The binder covers a largely helical surface on a carrier domain-containing protein from Actinomycetes, where exposed hydrophobic side chains lie beside charged ones. The binder is a nanobody, and both chains are numbered sequentially, with no antibody numbering scheme.

Target sequence: MSLEREITEHIVSTYLPGTPADELEPTLDLFDSGVVSSLQLLELIEWLRSRYAIPVDDLALSPRSFRSVAAIREFVGNAQELSYARVDGE

Starting nanobody: EVQLVESGGGLVQPGRSLTLSCAASGFTFEDSIMGWYRQAPGKQRELVAAIENDVALYADSVKGRFTISRDNAKNSIYLQMNSLRPEDTALYYCARFRLTETVYTIVWGQGTQVTVSS

The two are predicted to dock like this:
Amino acid sequence: MSLEREITEHIVSTYLPGTPADELEPTLDLFDSGVVSSLQLLELIEWLRSRYAIPVDDLALSPRSFRSVAAIREFVGNAQELSYARVDGE
Amino acid sequence: EVQLVESGGGLVQPGRSLTLSCAASGFTFEDSIMGWYRQAPGKQRELVAAIENDVALYADSVKGRFTISRDNAKNSIYLQMNSLRPEDTALYYCARFRLTETVYTIVWGQGTQVTVSS
Repeated sequence: MSLEREITEHIVSTYLPGTPADELEPTLDLFDSGVVSSLQLLELIEWLRSRYAIPVDDLALSPRSFRSVAAIREFVGNAQELSYARVDGE
Repeated sequence: EVQLVESGGGLVQPGRSLTLSCAASGFTFEDSIMGWYRQAPGKQRELVAAIENDVALYADSVKGRFTISRDNAKNSIYLQMNSLRPEDTALYYCARFRLTETVYTIVWGQGTQVTVSS
């Protein structure tokens, strides 16, 4: 299952029930479009942290990283690559 | 300067209850998103509960057992923890969030230890 698909399915099931996953544009700004409120964006960020084991301090680096599916995919992919490099051999 | 001071932690037996308090200063309290994080030994900090105005959210692991509340007159938030389990053992942090189009920051308190053990 692709990272983008997994993120998209979570967002539509949680915040856009009844919307097919392939109808959510990866570049749609989730906050400006009203798909998520401020509190819901925090909830989404915490789901990402839990699902992909991302440290909180890394999440505080850029608000743009969470504005769209495409941005989230890029951020999580980069964080996972760094995590593999650090913990490989332990 | 933003200050968050947690209290109310302690050692309790499984199944018991605790109430955590966080006194806040240095910002406009009533419009803020506030919350509780926790960090268990060897794990990352995780969100437990957050509140904006009168709307709250909870981590799935604590839903039905924990309740966050806010008292604007005392510039304080609280976490009522019922039916405590050993896996709730952690250092609990009060947090204040700024989340805008351009800013995502979290300010942490010092933490208060909760230990749930037989």

All structures and binding effects described here are model predictions, and experiments might show something different.

In the starting complex, the nanobody's CDR2 residues Glu52, Val55 and Leu57 gather around target Leu39. From CDR3, Phe97, Leu99 and Tyr104 together cover target Ser38, Leu41, Leu42 and Ile45. The framework also takes part, with Tyr37 and Leu47 meeting target Glu46 and Arg45 making a backbone hydrogen bond to target Arg49. Each mutant is compared with the working design, the best sequence so far, and a mutation is carried forward only if it ranks higher.

Ser32Ala, in CDR1, leaves the ranking about where it was. Neither serine nor alanine keeps up a contact with the target, so removing the hydroxyl group appears to cost the interface nothing and to bring it nothing. The starting sequence remains the working design.

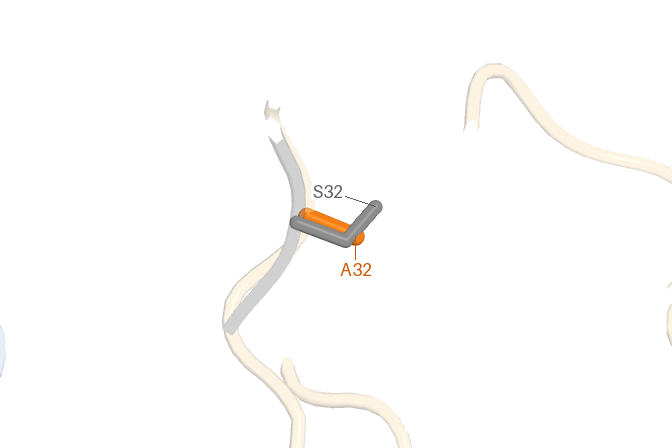
Ser32Ala is shown with the old side chain in gray and the new in orange; target residues, blue in close-ups, are too distant to appear here. Throughout, dashed lines are the polar contacts of just the one model drawn; the text goes by what most predictions agree on, which may be fewer bonds.

Val103Lys, in CDR3, performs on a par with the working design in silico. Valine only grazes target Pro63, and lysine brushes both Leu61 and Pro63. Tolerance of a long, charged side chain suggests that this position is largely open to solvent. The mutation is not kept.

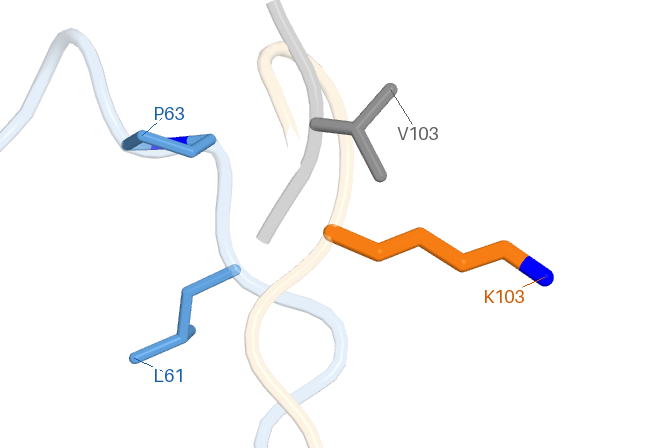
Val103Lys is shown beside target Leu61 and Pro63.

With Thr100Val, also in CDR3, the modelled interaction is essentially unchanged. The mutation replaces a hydroxyl with a methyl group in a side chain of similar shape. Threonine has only a glancing contact with target Pro63 and valine has no lasting partner, so the added hydrophobic surface probably goes unburied. Thr100 stays.

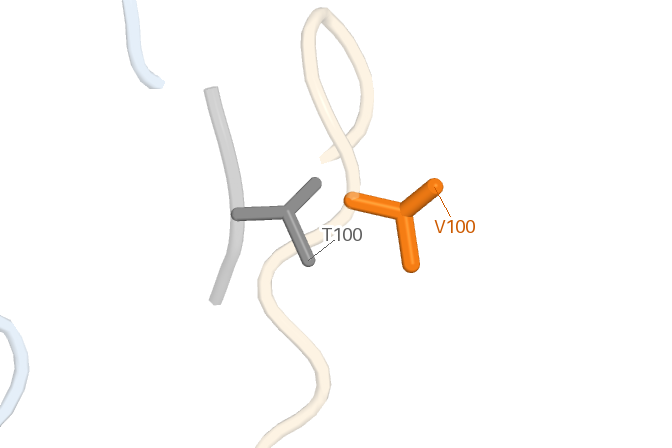
Thr100Val is shown with no target residue near enough to draw.

Ala50Lys, in CDR2, ranks far lower. The small alanine sits just within reach of target Leu39 and Leu42, whereas the lysine mutant cannot be placed reliably on the target, leaving no new contacts to interpret. A likely reason is that a long, charged side chain fits poorly beside these leucines, where it would need room and would have to shed water.

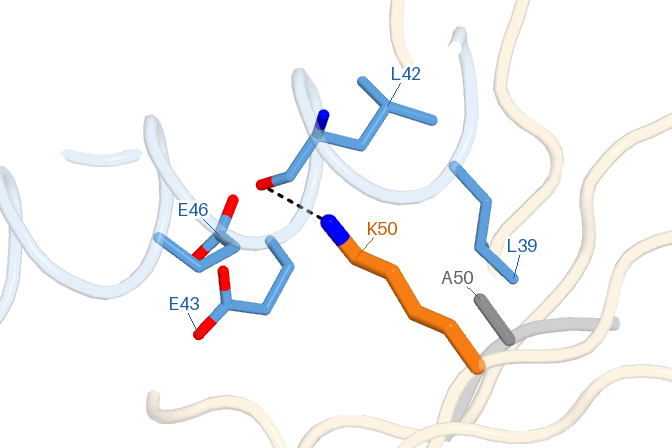
Ala50Lys is shown with target Leu39, Leu42, Glu43 and Glu46.

Tyr104Ile, in CDR3, is expected to enhance affinity. Tyrosine lies against target Leu42 and Ile45. Isoleucine retains Ile45 and also settles against target Leu61, Ser62, Pro63 and Phe66, while its backbone forms a hydrogen bond with that of Leu61. The compact, branched side chain seems to suit this mostly nonpolar patch and to let the two main chains approach each other. This mutant becomes the working design.

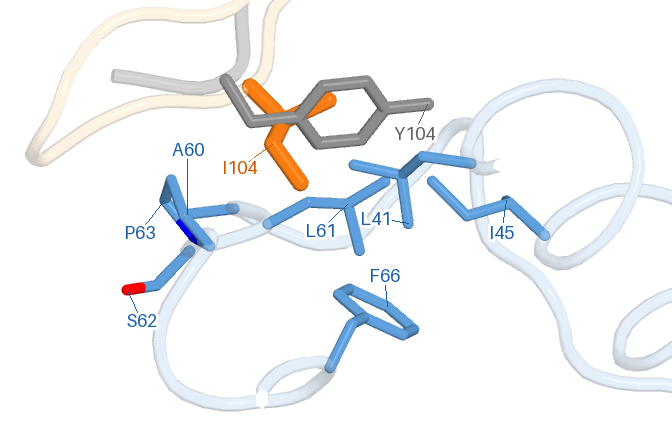
Tyr104Ile is shown among target residues including Ile45, Leu61, Ser62, Pro63 and Phe66.

The CDR2 mutant Ile51Phe underperforms the new working design in silico. Both residues make only marginal contact with target Leu39, so the contacts do not explain the loss. The larger ring may disturb the nanobody's own packing beneath the loop, and Ile51 is retained.

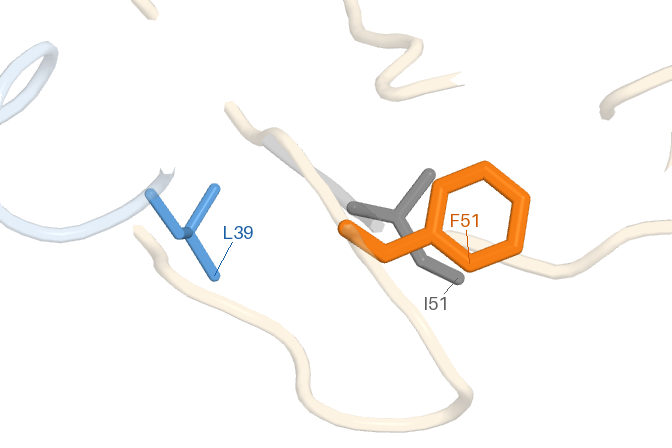
Ile51Phe is shown near target Leu39.

Val55Phe, further along CDR2, makes the modelled interaction weaker. Valine rests against target Leu39, but phenylalanine, despite its size, scarcely reaches it. Elsewhere, binder Leu99 loses its contact with target Leu41. The ring apparently cannot occupy the valine's place and shifts the fit, an illustration that a larger hydrophobic residue need not pack better.

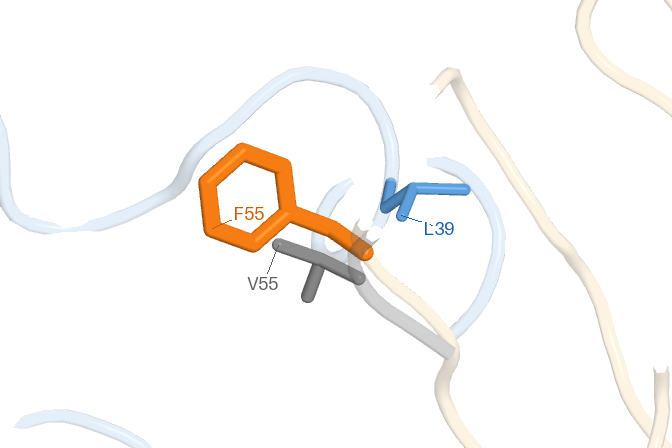
Val55Phe is shown with target Leu39.

Leu99Tyr, in CDR3, is expected to reduce affinity. In the working design, leucine fits against target Ser38, Leu41 and Pro63. Tyrosine keeps Leu41, adds Leu42 and hydrogen-bonds to the backbone of Ser38, but gives up Pro63. A new hydrogen bond must repay the cost of taking its partners out of water, and here it may not make up for the leucine's fit. Leu99 remains.

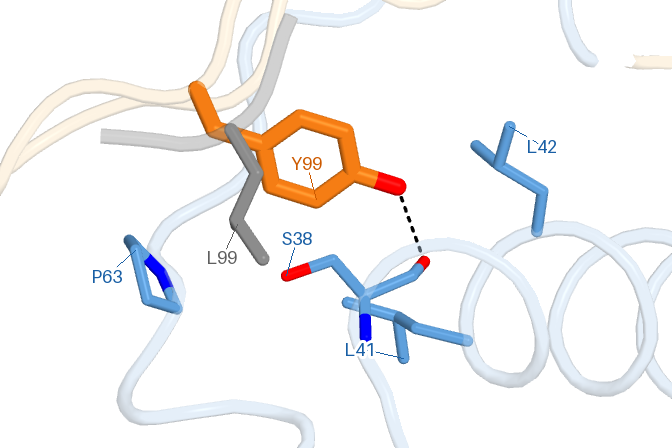
Leu99Tyr is shown with target Ser38, Leu41, Leu42 and Pro63.

Ile106Val, near the end of CDR3, ranks lower. Isoleucine makes light contact with target Leu42, and the shorter valine makes none that persists. The backbone hydrogen bond from binder Arg45 to target Arg49 also disappears, as does the contact of binder Ile104 with target Ser62. Ile106, which is kept, may therefore matter mainly by holding other residues in position.

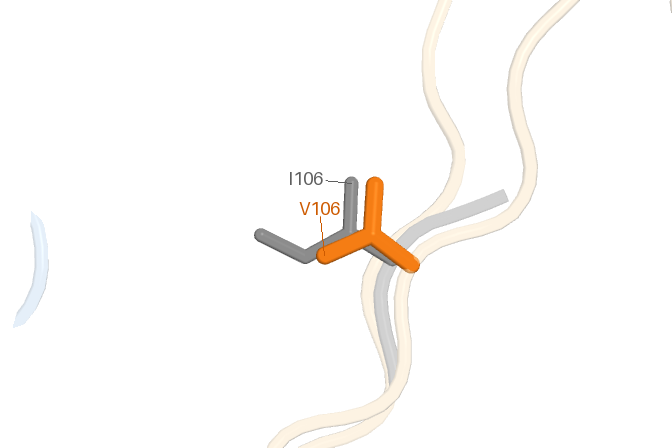
Ile106Val is shown with the old binder superimposed on the new pose and no target residue close enough to draw.

Glu52Trp, in CDR2, underperforms by a wide margin in silico. Glutamate lies against target Leu39, as a charged residue can through its methylene groups. With tryptophan, no dependable arrangement of the complex emerges. The bulky indole may crowd this site, or the glutamate may supply something that a nonpolar residue cannot.

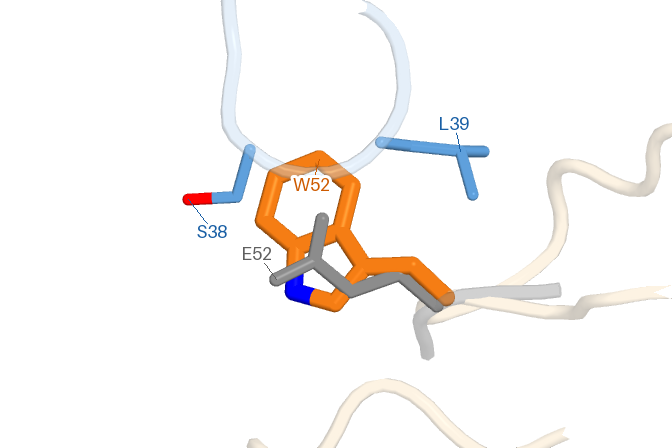
Glu52Trp is shown beside target Ser38 and Leu39.

The modelled interaction gets weaker with Ile104Val. Isoleucine engages target Ile45, Leu61, Ser62, Pro63 and Phe66, whereas valine holds on to Pro63 alone and lacks the main-chain hydrogen bond to Leu61. Since both residues are branched and hydrophobic, the extra reach of isoleucine is probably what seats this part of CDR3. The working design keeps Ile104.

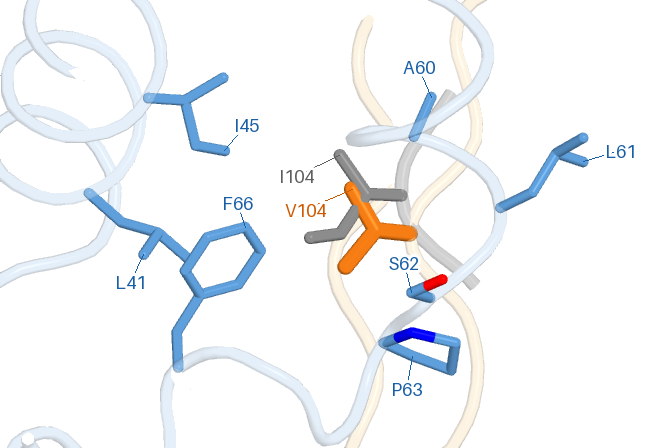
Ile104Val is shown among target residues including Ile45, Leu61, Ser62, Pro63 and Phe66.

Ile33Ser, in CDR1, ranks below the working design. Isoleucine leans on target Ser38, and the small, polar serine finds no stable partner. The framework contacts change too: binder Gln44 trades its hydrogen bond with target Arg49 for one with the backbone of target Ile54, and binder Glu46 comes close to the like-charged target Glu46. Losing the isoleucine's bulk may let the nanobody tilt into a less favorable position.

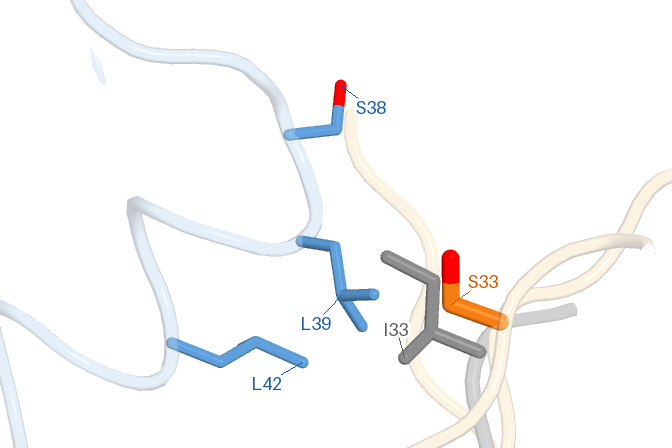
Ile33Ser is shown with target Ser38, Leu39 and Leu42.

Val103Glu outperforms the working design in silico. Glutamate, like valine, merely skims target Leu61 and Pro63, so the contacts offer no explanation for the gain. Polarity alone is an unlikely cause, because lysine at this CDR3 position makes no clear difference. The mutation is carried forward, and the working design is now Val103Glu/Tyr104Ile.

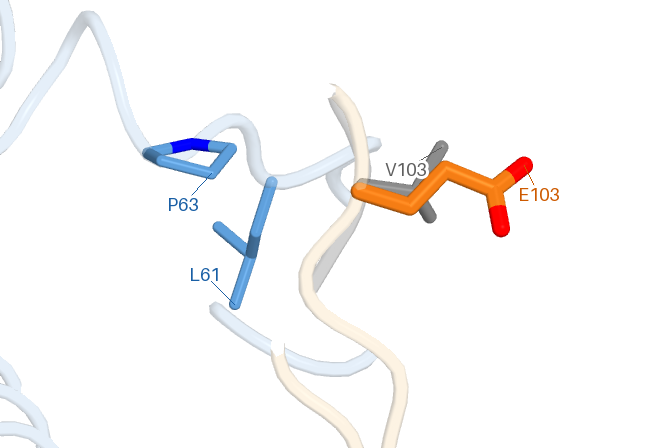
Val103Glu is shown beside target Leu61 and Pro63.

Glu52Val is expected to reduce affinity sharply. Valine still lies against target Leu39, as glutamate does, but binder Ile33 loses its own contact with that leucine. Because a small replacement and a large one both fare so poorly, crowding cannot be the whole explanation at position 52. The length or polarity of glutamate may help organize the binder around target Leu39, and Glu52 stays.

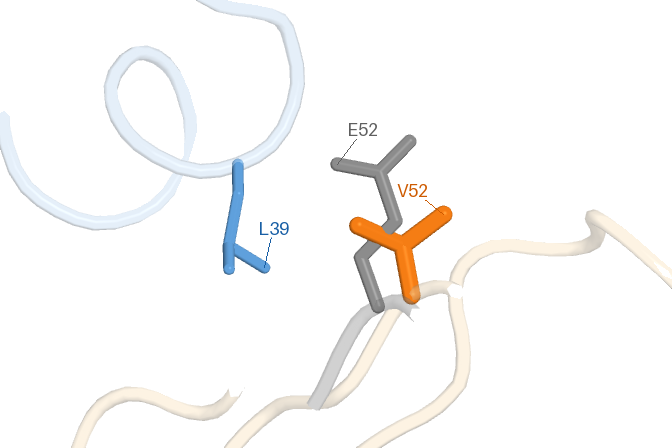
Glu52Val is shown with target Leu39.

Glu103Met ranks about level with the working design. Methionine makes the same faint contacts with target Leu61 and Pro63 as glutamate. That a neutral residue does about as well argues against negative charge being essential to the earlier gain. With no advantage in changing it, Glu103 is retained.

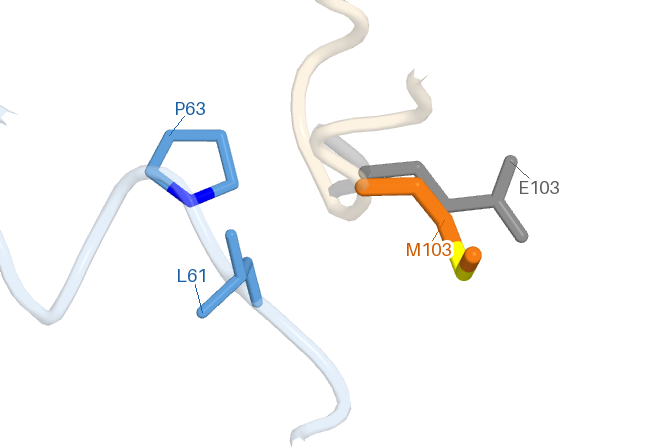
Glu103Met is shown next to target Leu61 and Pro63.

Ile104Tyr restores the starting residue, and the modelled interaction gets much weaker. Tyrosine meets target Leu61 and Pro63 but loses Ile45, Ser62, Phe66 and the main-chain hydrogen bond. In addition, binder Leu47 parts from target Leu42, and binder Phe97 from target Leu41. The ring is probably too large to sit as isoleucine does, and the preference for isoleucine holds with glutamate as its neighbor.

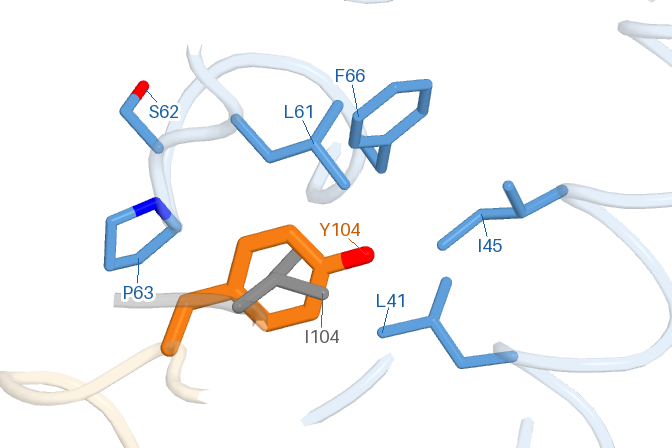
Ile104Tyr is shown with target Leu41, Ile45, Leu61, Ser62, Pro63 and Phe66.

Phe97Pro, at the base of CDR3, ranks higher. Phenylalanine contacts target Leu41 and Leu42, while proline contacts only Leu42, and binder Leu99 also loses target Pro63. These losses do not account for an improvement. One possibility is that proline, whose ring restricts the backbone, steadies the loop in a shape suited to the target. The mutation joins the working design.

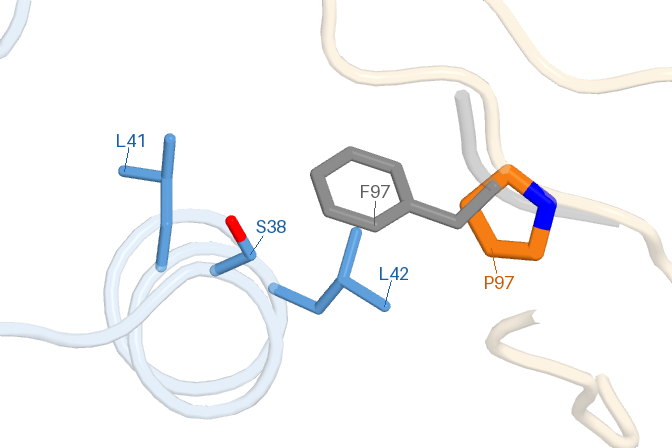
Phe97Pro is shown with target Ser38, Leu41 and Leu42.

The best design overall is Phe97Pro/Val103Glu/Tyr104Ile. It ranks far higher than the starting nanobody, and its interface is predicted with confidence.

Final nanobody: EVQLVESGGGLVQPGRSLTLSCAASGFTFEDSIMGWYRQAPGKQRELVAAIENDVALYADSVKGRFTISRDNAKNSIYLQMNSLRPEDTALYYCARPRLTETEITIVWGQGTQVTVSS

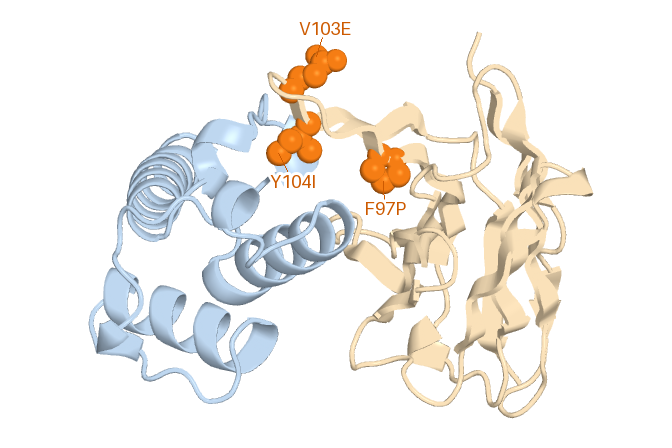
The whole final complex is shown with the target in pale blue, the binder in pale orange and the side chains of Pro97, Glu103 and Ile104 as orange spheres.

Against this target, the predictions favor a binder that covers the exposed hydrophobic residues with side chains of closely matched size. The clearest case is binder position 104, where isoleucine fits against target Leu61, Ser62, Pro63 and Phe66 and pairs its backbone with Leu61; valine appears too short and tyrosine too bulky. Elsewhere in CDR3, they favor proline at 97 against target Leu42, leucine at 99 against target Ser38 and Leu41, and isoleucine at 106. Glutamate or methionine serves at 103, for reasons the contacts do not reveal.

Around target Leu39, the predictions favor keeping binder Ile33, Glu52 and Val55, with a small alanine at 50 and isoleucine at 51. Binder Leu57 completes this cluster. In the framework, Leu47 lies on target Leu42 and Glu46, Gln44 hydrogen-bonds to target Arg49, and binder Arg45 and Glu46 form salt bridges with target Asp57 and Arg49, respectively, although no mutant tests these residues or Leu57.

The changes to avoid, on the computed evidence, are aromatic rings at binder positions 51, 55, 99 and 104, smaller side chains at 33, 104 and 106, lysine at 50, and hydrophobic replacements for Glu52.